Nanobody designs against Paracoccus polyketide cyclase

The target was polyketide cyclase from Paracoccus: MSPEARLVRDFWQAMNANDWAGVAERYLAHDFTGLWPQSAEIIDGRDQFVAVNGAFPGQGGWQFEVITLLSEGEQVVSDTRVTQLDLQIVARVITFHRIRNGLIAQQTEFWPDPYPVPEWRSGLLATDPQAARF

The starting nanobody, numbered sequentially like the target, was: QVQLVETGGGLVQAGGSLRLSCATSGFSISKFDLGWYRQAPGKERELVASISRSGSTDYADSVKGRFTISRDNAKNTISLEMNSLKPDDTAVYYCNIAPIPGMIILNWGQGTQVTVSS

The predicted pose of the binder on its target:
């Protein structure tokens, strides 16, 4: 496992403590940027990373499980399952991390929504929630 | 173990009223924005009312002025007062947390049936 991949794995592991300030200090560059293309929002710096994560409901109950992690050079892509344990709220986040000088300098995040099988292809494909787990 | 138990449904004539109650256990509702949802046969579950952690409320256009959501954090309960009921309000009603974009809620109660006759 590359140093860059190990850094991102350790970043997600540290997120499990729900200590956003500690994560930011240890893993993010001082000039960190986060990008959310789906809403066009920008997280400008460590303090905004702490603020936006701290605004989510259910603090203390958020868990992060890396499903797949791939790296090439200073780029890492992670596919992470996110769960809020009190209510079993689930999400999936696909994150492109750019590493610089042993810190995460940028994250571009996609938070896909699950959807029911659309009518126009209903019955065309089998479903398998275990194999194709969200 | 988290549980959500909806009660207060029943058969009512159009123009009538019902009060739904949701008893929650296994978590503190004070941490969450909350909602009432409904699902008619063959349709997707839809949010009809929500109430934030600070008490701010929002309603689907189809129920505005007729439904009132409330929360009691100390009792871990969520309520929906429904007035001026219409046959189109016929559905199974569910409580849960309010939607969070990009996230799905897996743990639902059995719901409570509301049937509005004309």
């Amino acid at each position: 496992m590359s140093p860059e991949a190990r850094l991102v794995r350790d970043f997600w592991q540290a997120m499990n403590a729900n200590d956003w300030a500690g994560v930011a200090e240890r893993y993010l560059a001082h000039d960190f940027t986060g990008l959310w293309p789906q809403s066009a929002e920008i997280i400008d710096g460590r303090d905004q990373f702490v603020a936006v994560n701290g605004a989510f409901p259910g603090q203390g109950g958020w868990q992060f499980e890396v499903i797949t992690l791939l790296s090439e050079g200073e780029q890492v892509v992670s596919d992470t399952r996110v769960t809020q344990l009190d209510l079993q709220i689930v999400a999936r986040v696909i994150t492109f991390h750019r590493i610089r000088n042993g810190l995460i300098a940028q994250q571009t995040e996609f938070w896909p929504d699950p959807y029911p099988v659309p009518e126009w292809r209903s019955g065309l494909l089998a479903t398998d929630p275990q194999a194709a787990r969200f | 173990q988290v549980q959500l138990v909806e009660t207060g449904g029943g058969l009512v004539q159009a123009g009538g009223s019902l009060r739904l109650s949701c008893a929650t256990s296994g978590f503190s509702i004070s941490k969450f924005d909350l909602g009432w949802y409904r699902q008619a046969p063959g349709k997707e579950r839809e949010l009809v009312a929500s109430i934030s952690r600070s008490g701010s409320t929002d309603y689907a256009d189809s129920v505005k002025g007729r439904f009132t959501i409330s929360r009691d954090n100390a009792k871990n309960t969520i309520s929906l007062e429904m007035n001026s009921l219409k046959p189109d309000d016929t559905a199974v009603y569910y409580c849960n947390i309010a939607p969070i974009p990009g996230m799905i809620i897996l743990n639902w109660g059995q719901g409570t049936q509301v049937t509005v006759s004309s």

All structures and binding effects described here were predicted by computation, and none was measured.

The first design, F32W in CDR1, was computed to be favorable and became the incumbent. F32 had rested against target G58, Q84 and L87, and tryptophan kept these while reaching target P57 and I89. Its larger ring probably covered this mostly nonpolar patch better. Elsewhere, binder L106 gained a backbone hydrogen bond with target Q88, while binder R53 and I100 left target P57.

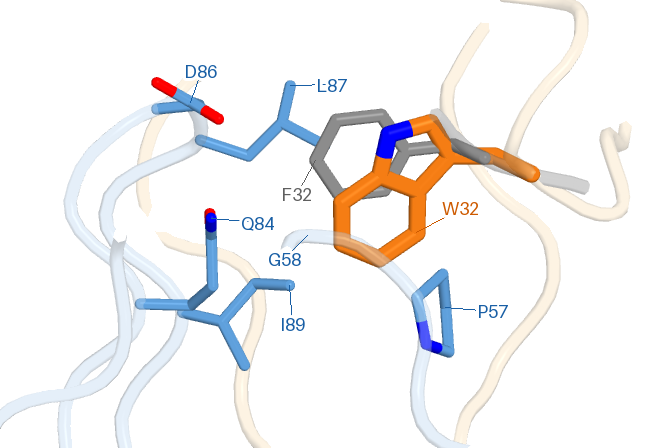
F32W is shown near target P57, Q84, L87 and I89, with the old side chain gray, the new one orange and target residues blue. Dashes in these pictures mark polar contacts in a single prediction; only those that persist from model to model count as bonds in the text.

M103F+I104K, in CDR3, was computed to be strongly favorable, and both substitutions were carried forward. F103 kept methionine's contacts with target W62, I89 and A91, lost F56 and added V82, V90 and W111, suggesting that an aromatic ring suited this hydrophobic pocket. K104, like isoleucine, formed a backbone hydrogen bond with target V90 and lay against P114 and F134. The design did not separate the two contributions.

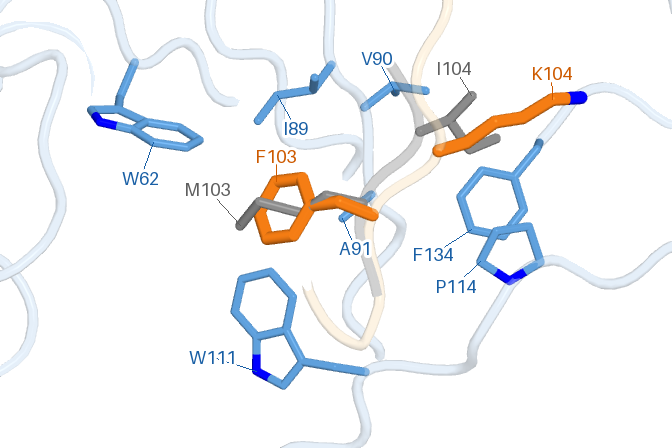
M103F+I104K is shown among target W62, I89, V90, W111, P114 and F134.

F103R+L106Y was computed to be strongly unfavorable. R103 stayed in the pocket but lost target V82 and V90, while Y106, also in CDR3, touched target V90 but lost the backbone bond to Q88. Burying a charge and disturbing the backbone pairing could each have been costly, despite a new hydrogen bond from binder R53 to the backbone of target A55.

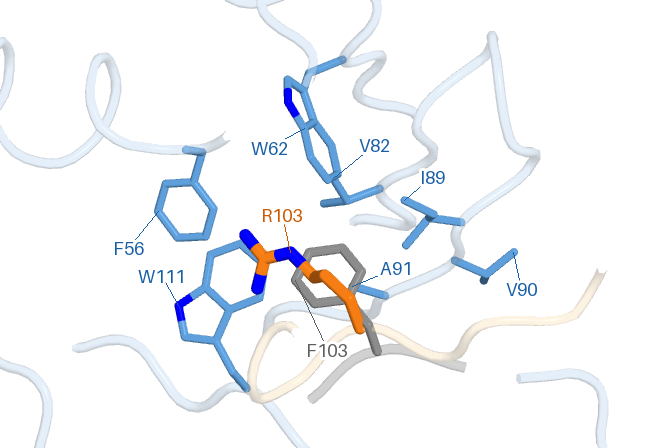
F103R is shown with target F56, W62, V82, I89 and W111.

For K31V+F103K, the computed effect was also strongly unfavorable. In the incumbent, K31 of CDR1 touched target P57 and F103 filled the pocket, but this variant could not be placed reliably on the target. A charge in the hydrophobic pocket was a plausible cause, though K31V may have contributed.

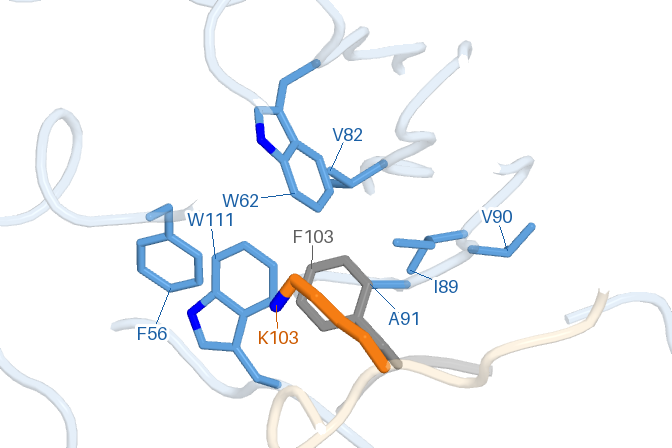
F103K is shown with target F56, W62, V82, I89 and W111.

W32F+K104I restored two starting residues and was computed to be highly unfavorable. Phenylalanine kept target P57 and L87 and picked up G58, but no longer reached I89. I104 made the same contacts as lysine. The smaller ring at 32 offered a possible explanation, without excluding a cost at 104.

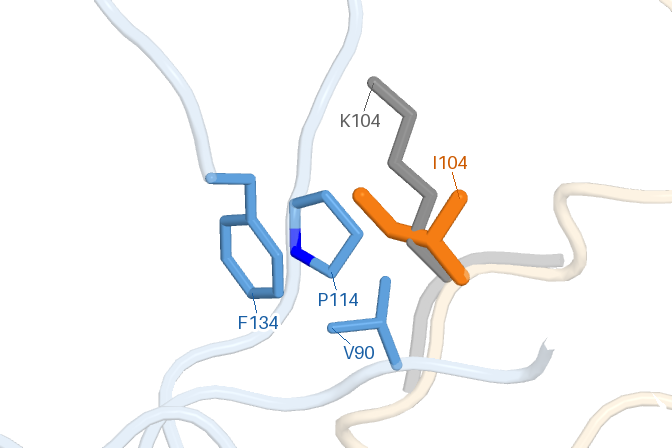
K104I is shown beside target V90, P114 and F134.

Next, W32M+L106F was computed to be strongly unfavorable, with no dependable binding arrangement. It replaced both the ring lying on target P57, L87 and I89 and the leucine lying on target Q88 and V90. Flexible methionine may have covered its patch poorly, or phenylalanine may have been too bulky at 106.

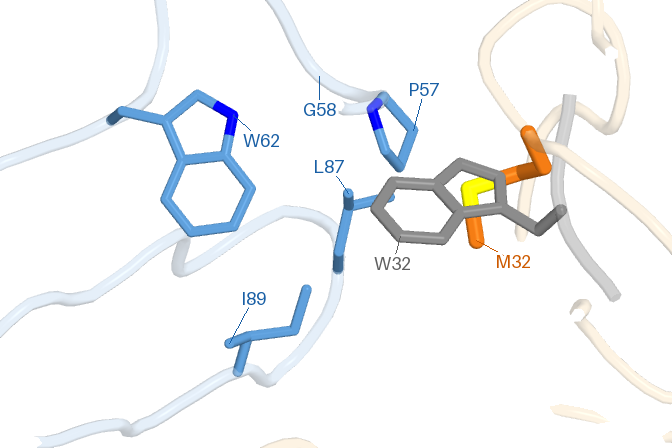
W32M is shown near target P57, G58, L87 and I89.

The single substitution W32H had a large unfavorable computed effect. Histidine retained target L87 but lost P57 and I89, and binder I97 also lost its hold on target L87 and I89. The smaller, more polar ring apparently could neither span the patch nor support the neighboring packing.

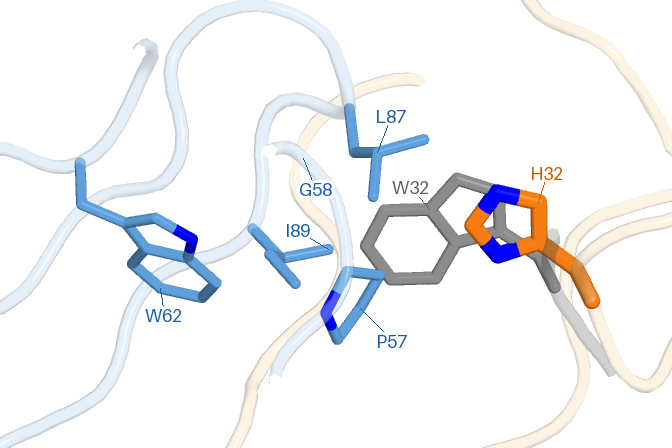
W32H is shown near target P57, G58, L87 and I89.

K31E+P99K was computed to be favorable and replaced the incumbent. Position 31 exchanged its contact with target P57 for a hydrogen bond to the backbone of target G58. In CDR3, where proline had made no steady contact, K99 formed a salt bridge with target D113. Either new polar interaction, or both, could have supplied the gain.

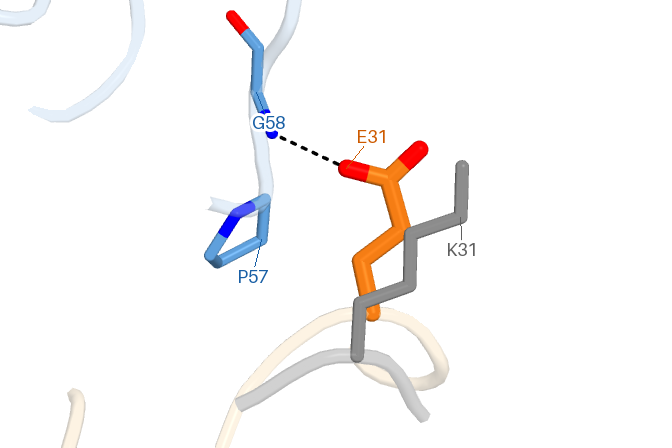
K31E is shown beside target P57 and G58.

Against this new incumbent, F27L+F103H was computed to be strongly unfavorable. F27 in CDR1 had touched target L87, and F103 had sat among target W62, I89, V90, A91 and W111. No reliable complex emerged for the variant. Histidine may have been too polar for the pocket, but its effect could not be separated from that of F27L.

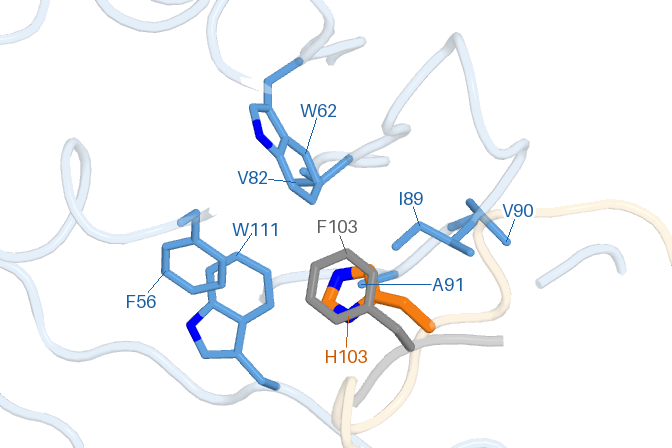
F103H is overlaid on the earlier design's pose, near target W62, I89 and W111.

The CDR3 pair I97R+K99T was computed to be highly unfavorable. Arginine traded isoleucine's packing against target L87 and I89 for a hydrogen bond to the L87 backbone, and threonine lost the salt bridge to target D113. Binder F27 also left target L87, and binder E31 lost its bond to target G58. The new contacts seemed a poor exchange for these losses.

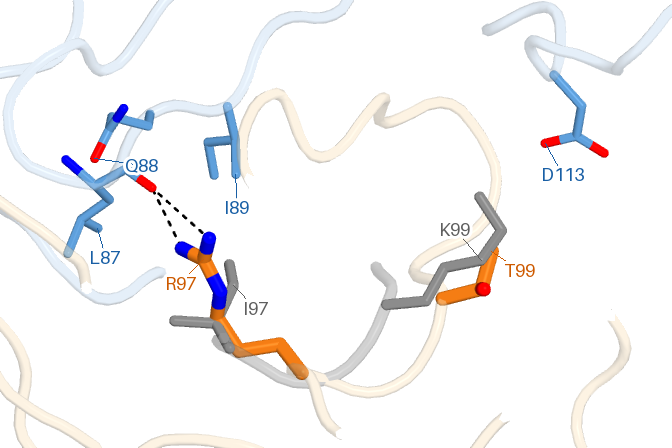
I97R+K99T is shown with target L87, Q88, I89 and D113.

K104I alone was computed to be unfavorable. Both residues made the backbone bond with target V90 and touched P114 and F134, so the contacts did not explain the difference. The comparison did isolate a predicted preference for lysine over isoleucine here.

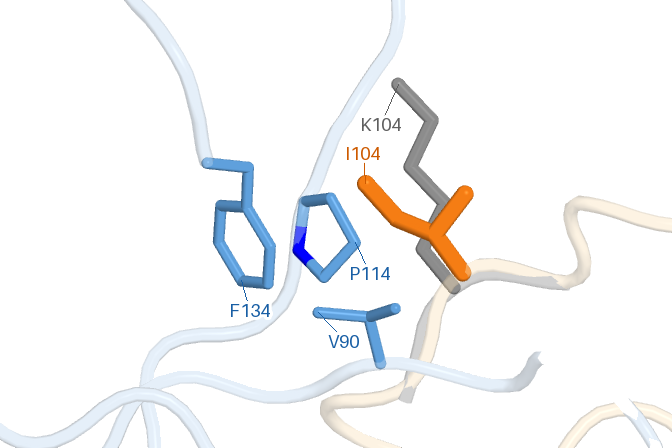
K104I is shown against target V90, P114 and F134.

With I105W+L106I in CDR3, the computed result was strongly unfavorable. W105 touched target I89, as isoleucine had. I106 kept target V90 but lost both its packing and its backbone bond with Q88. Binder N107 also left target Q88, and the salt bridge from binder K99 disappeared. Extra bulk at 105 or branching near the backbone at 106 may have displaced the loop.

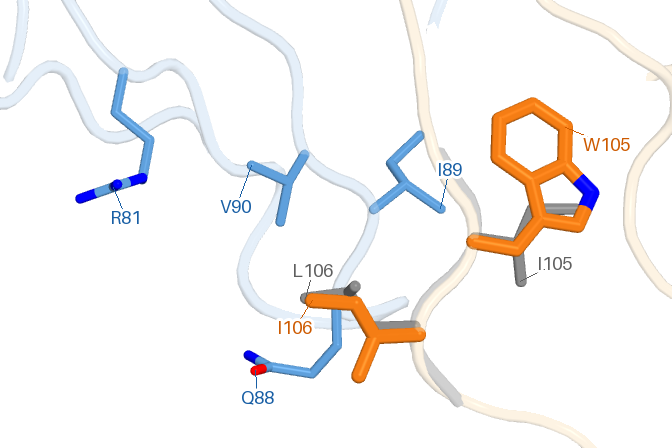
I105W+L106I is shown along target R81, Q88, I89 and V90.

G102F, also in CDR3, was computed to be unfavorable. Phenylalanine preserved glycine's backbone hydrogen bond to target D113 and added packing against W111 and D113. However, binder F103 lost target W111 and binder K99 lost its salt bridge, suggesting that the new ring made its contacts at its neighbors' expense.

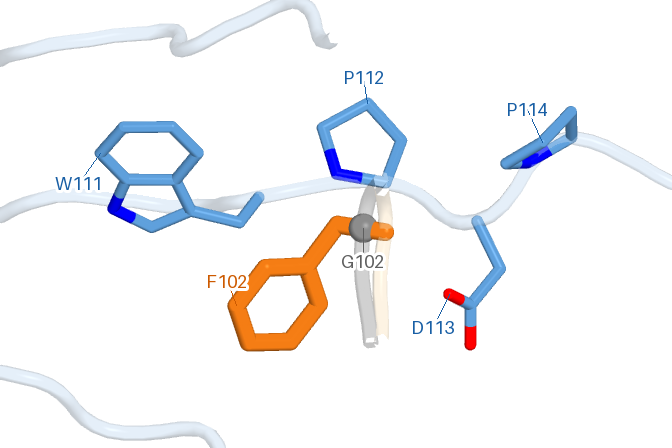
G102F is shown beside target W111, P112, D113 and P114.

G102V+K104W was computed to be strongly unfavorable. The original residues had made backbone hydrogen bonds to target D113 and V90, respectively, whereas the variant had no trustworthy placement. Either bulkier side chain might have obstructed this close approach.

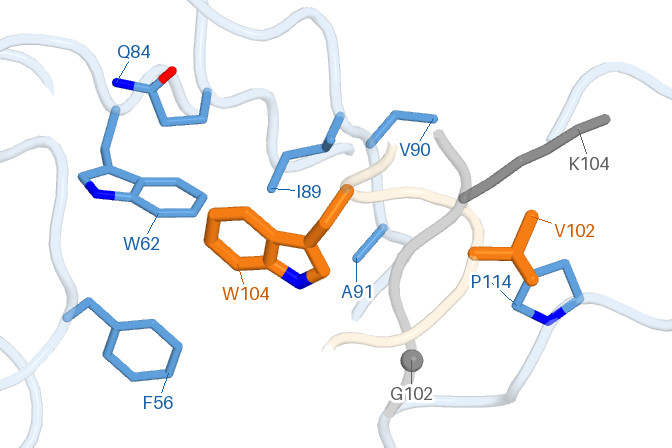
G102V+K104W is overlaid on the earlier design's pose, near target I89, V90, A91 and P114.

The double reversion W32F+F103M had a strongly unfavorable computed effect. F32 lost target Q84 and I89. M103 kept target W62 and I89 and gained F56, but lost V90, A91 and W111. The salt bridge from binder K99 went too. Reduced coverage of both hydrophobic sites was a likely cause.

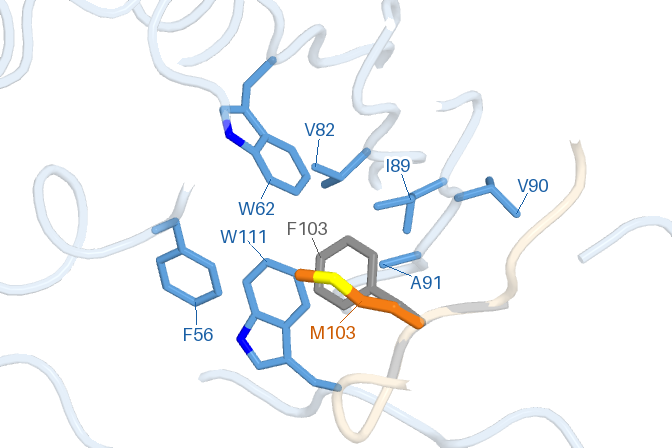
F103M is shown among target F56, W62, I89, A91 and W111.

G102S was computed to be strongly unfavorable. Glycine had bonded through its backbone to target D113, but with serine no convincing complex was predicted. Size alone could not explain this, since phenylalanine had done less harm. The loop may have depended on a backbone shape that glycine adopts most easily.

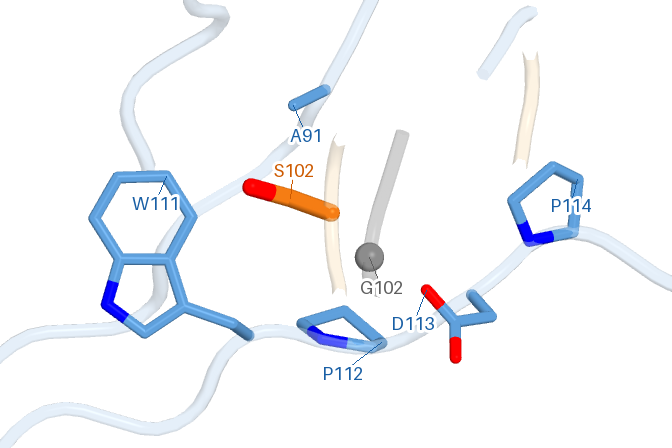
G102S is shown near target A91, W111, D113 and P114.

The best design overall was K31E+F32W+P99K+M103F+I104K, computed to be strongly favorable relative to the start and with a confidently predicted interface. Its sequence was: QVQLVETGGGLVQAGGSLRLSCATSGFSISEWDLGWYRQAPGKERELVASISRSGSTDYADSVKGRFTISRDNAKNTISLEMNSLKPDDTAVYYCNIAKIPGFKILNWGQGTQVTVSS

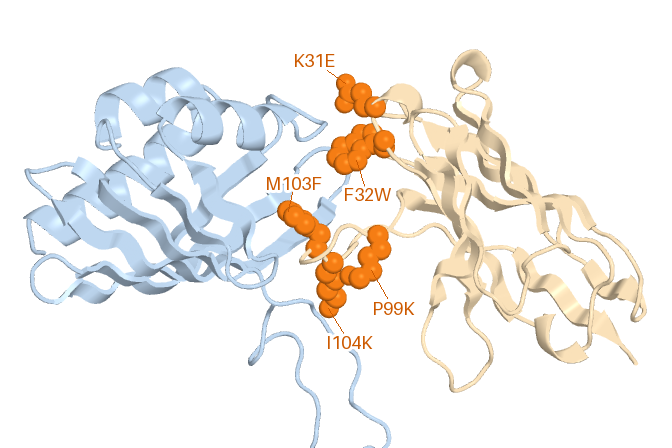
The whole final complex is shown with the target pale blue, the binder pale orange and side chains that differ from the start as orange spheres.

The predictions favored a binder that covered two hydrophobic sites: tryptophan at 32 over target P57, L87 and I89, supported by binder F27 and I97, and phenylalanine at 103 in the pocket formed by target W62, I89, A91 and W111. They also favored lysine at 104 and leucine at 106, whose backbones paired with target V90 and Q88, and glycine at 102 beside target D113. Binder E31 and K99 were favorable together, adding a hydrogen bond to target G58 and a salt bridge to target D113. The changes to avoid were smaller residues at 32, side chains at 102 and isoleucine at 104. Charged or polar residues at 103, aromatic or beta-branched residues at 106 and arginine at 97 also looked unfavorable, although these were tried only alongside other substitutions.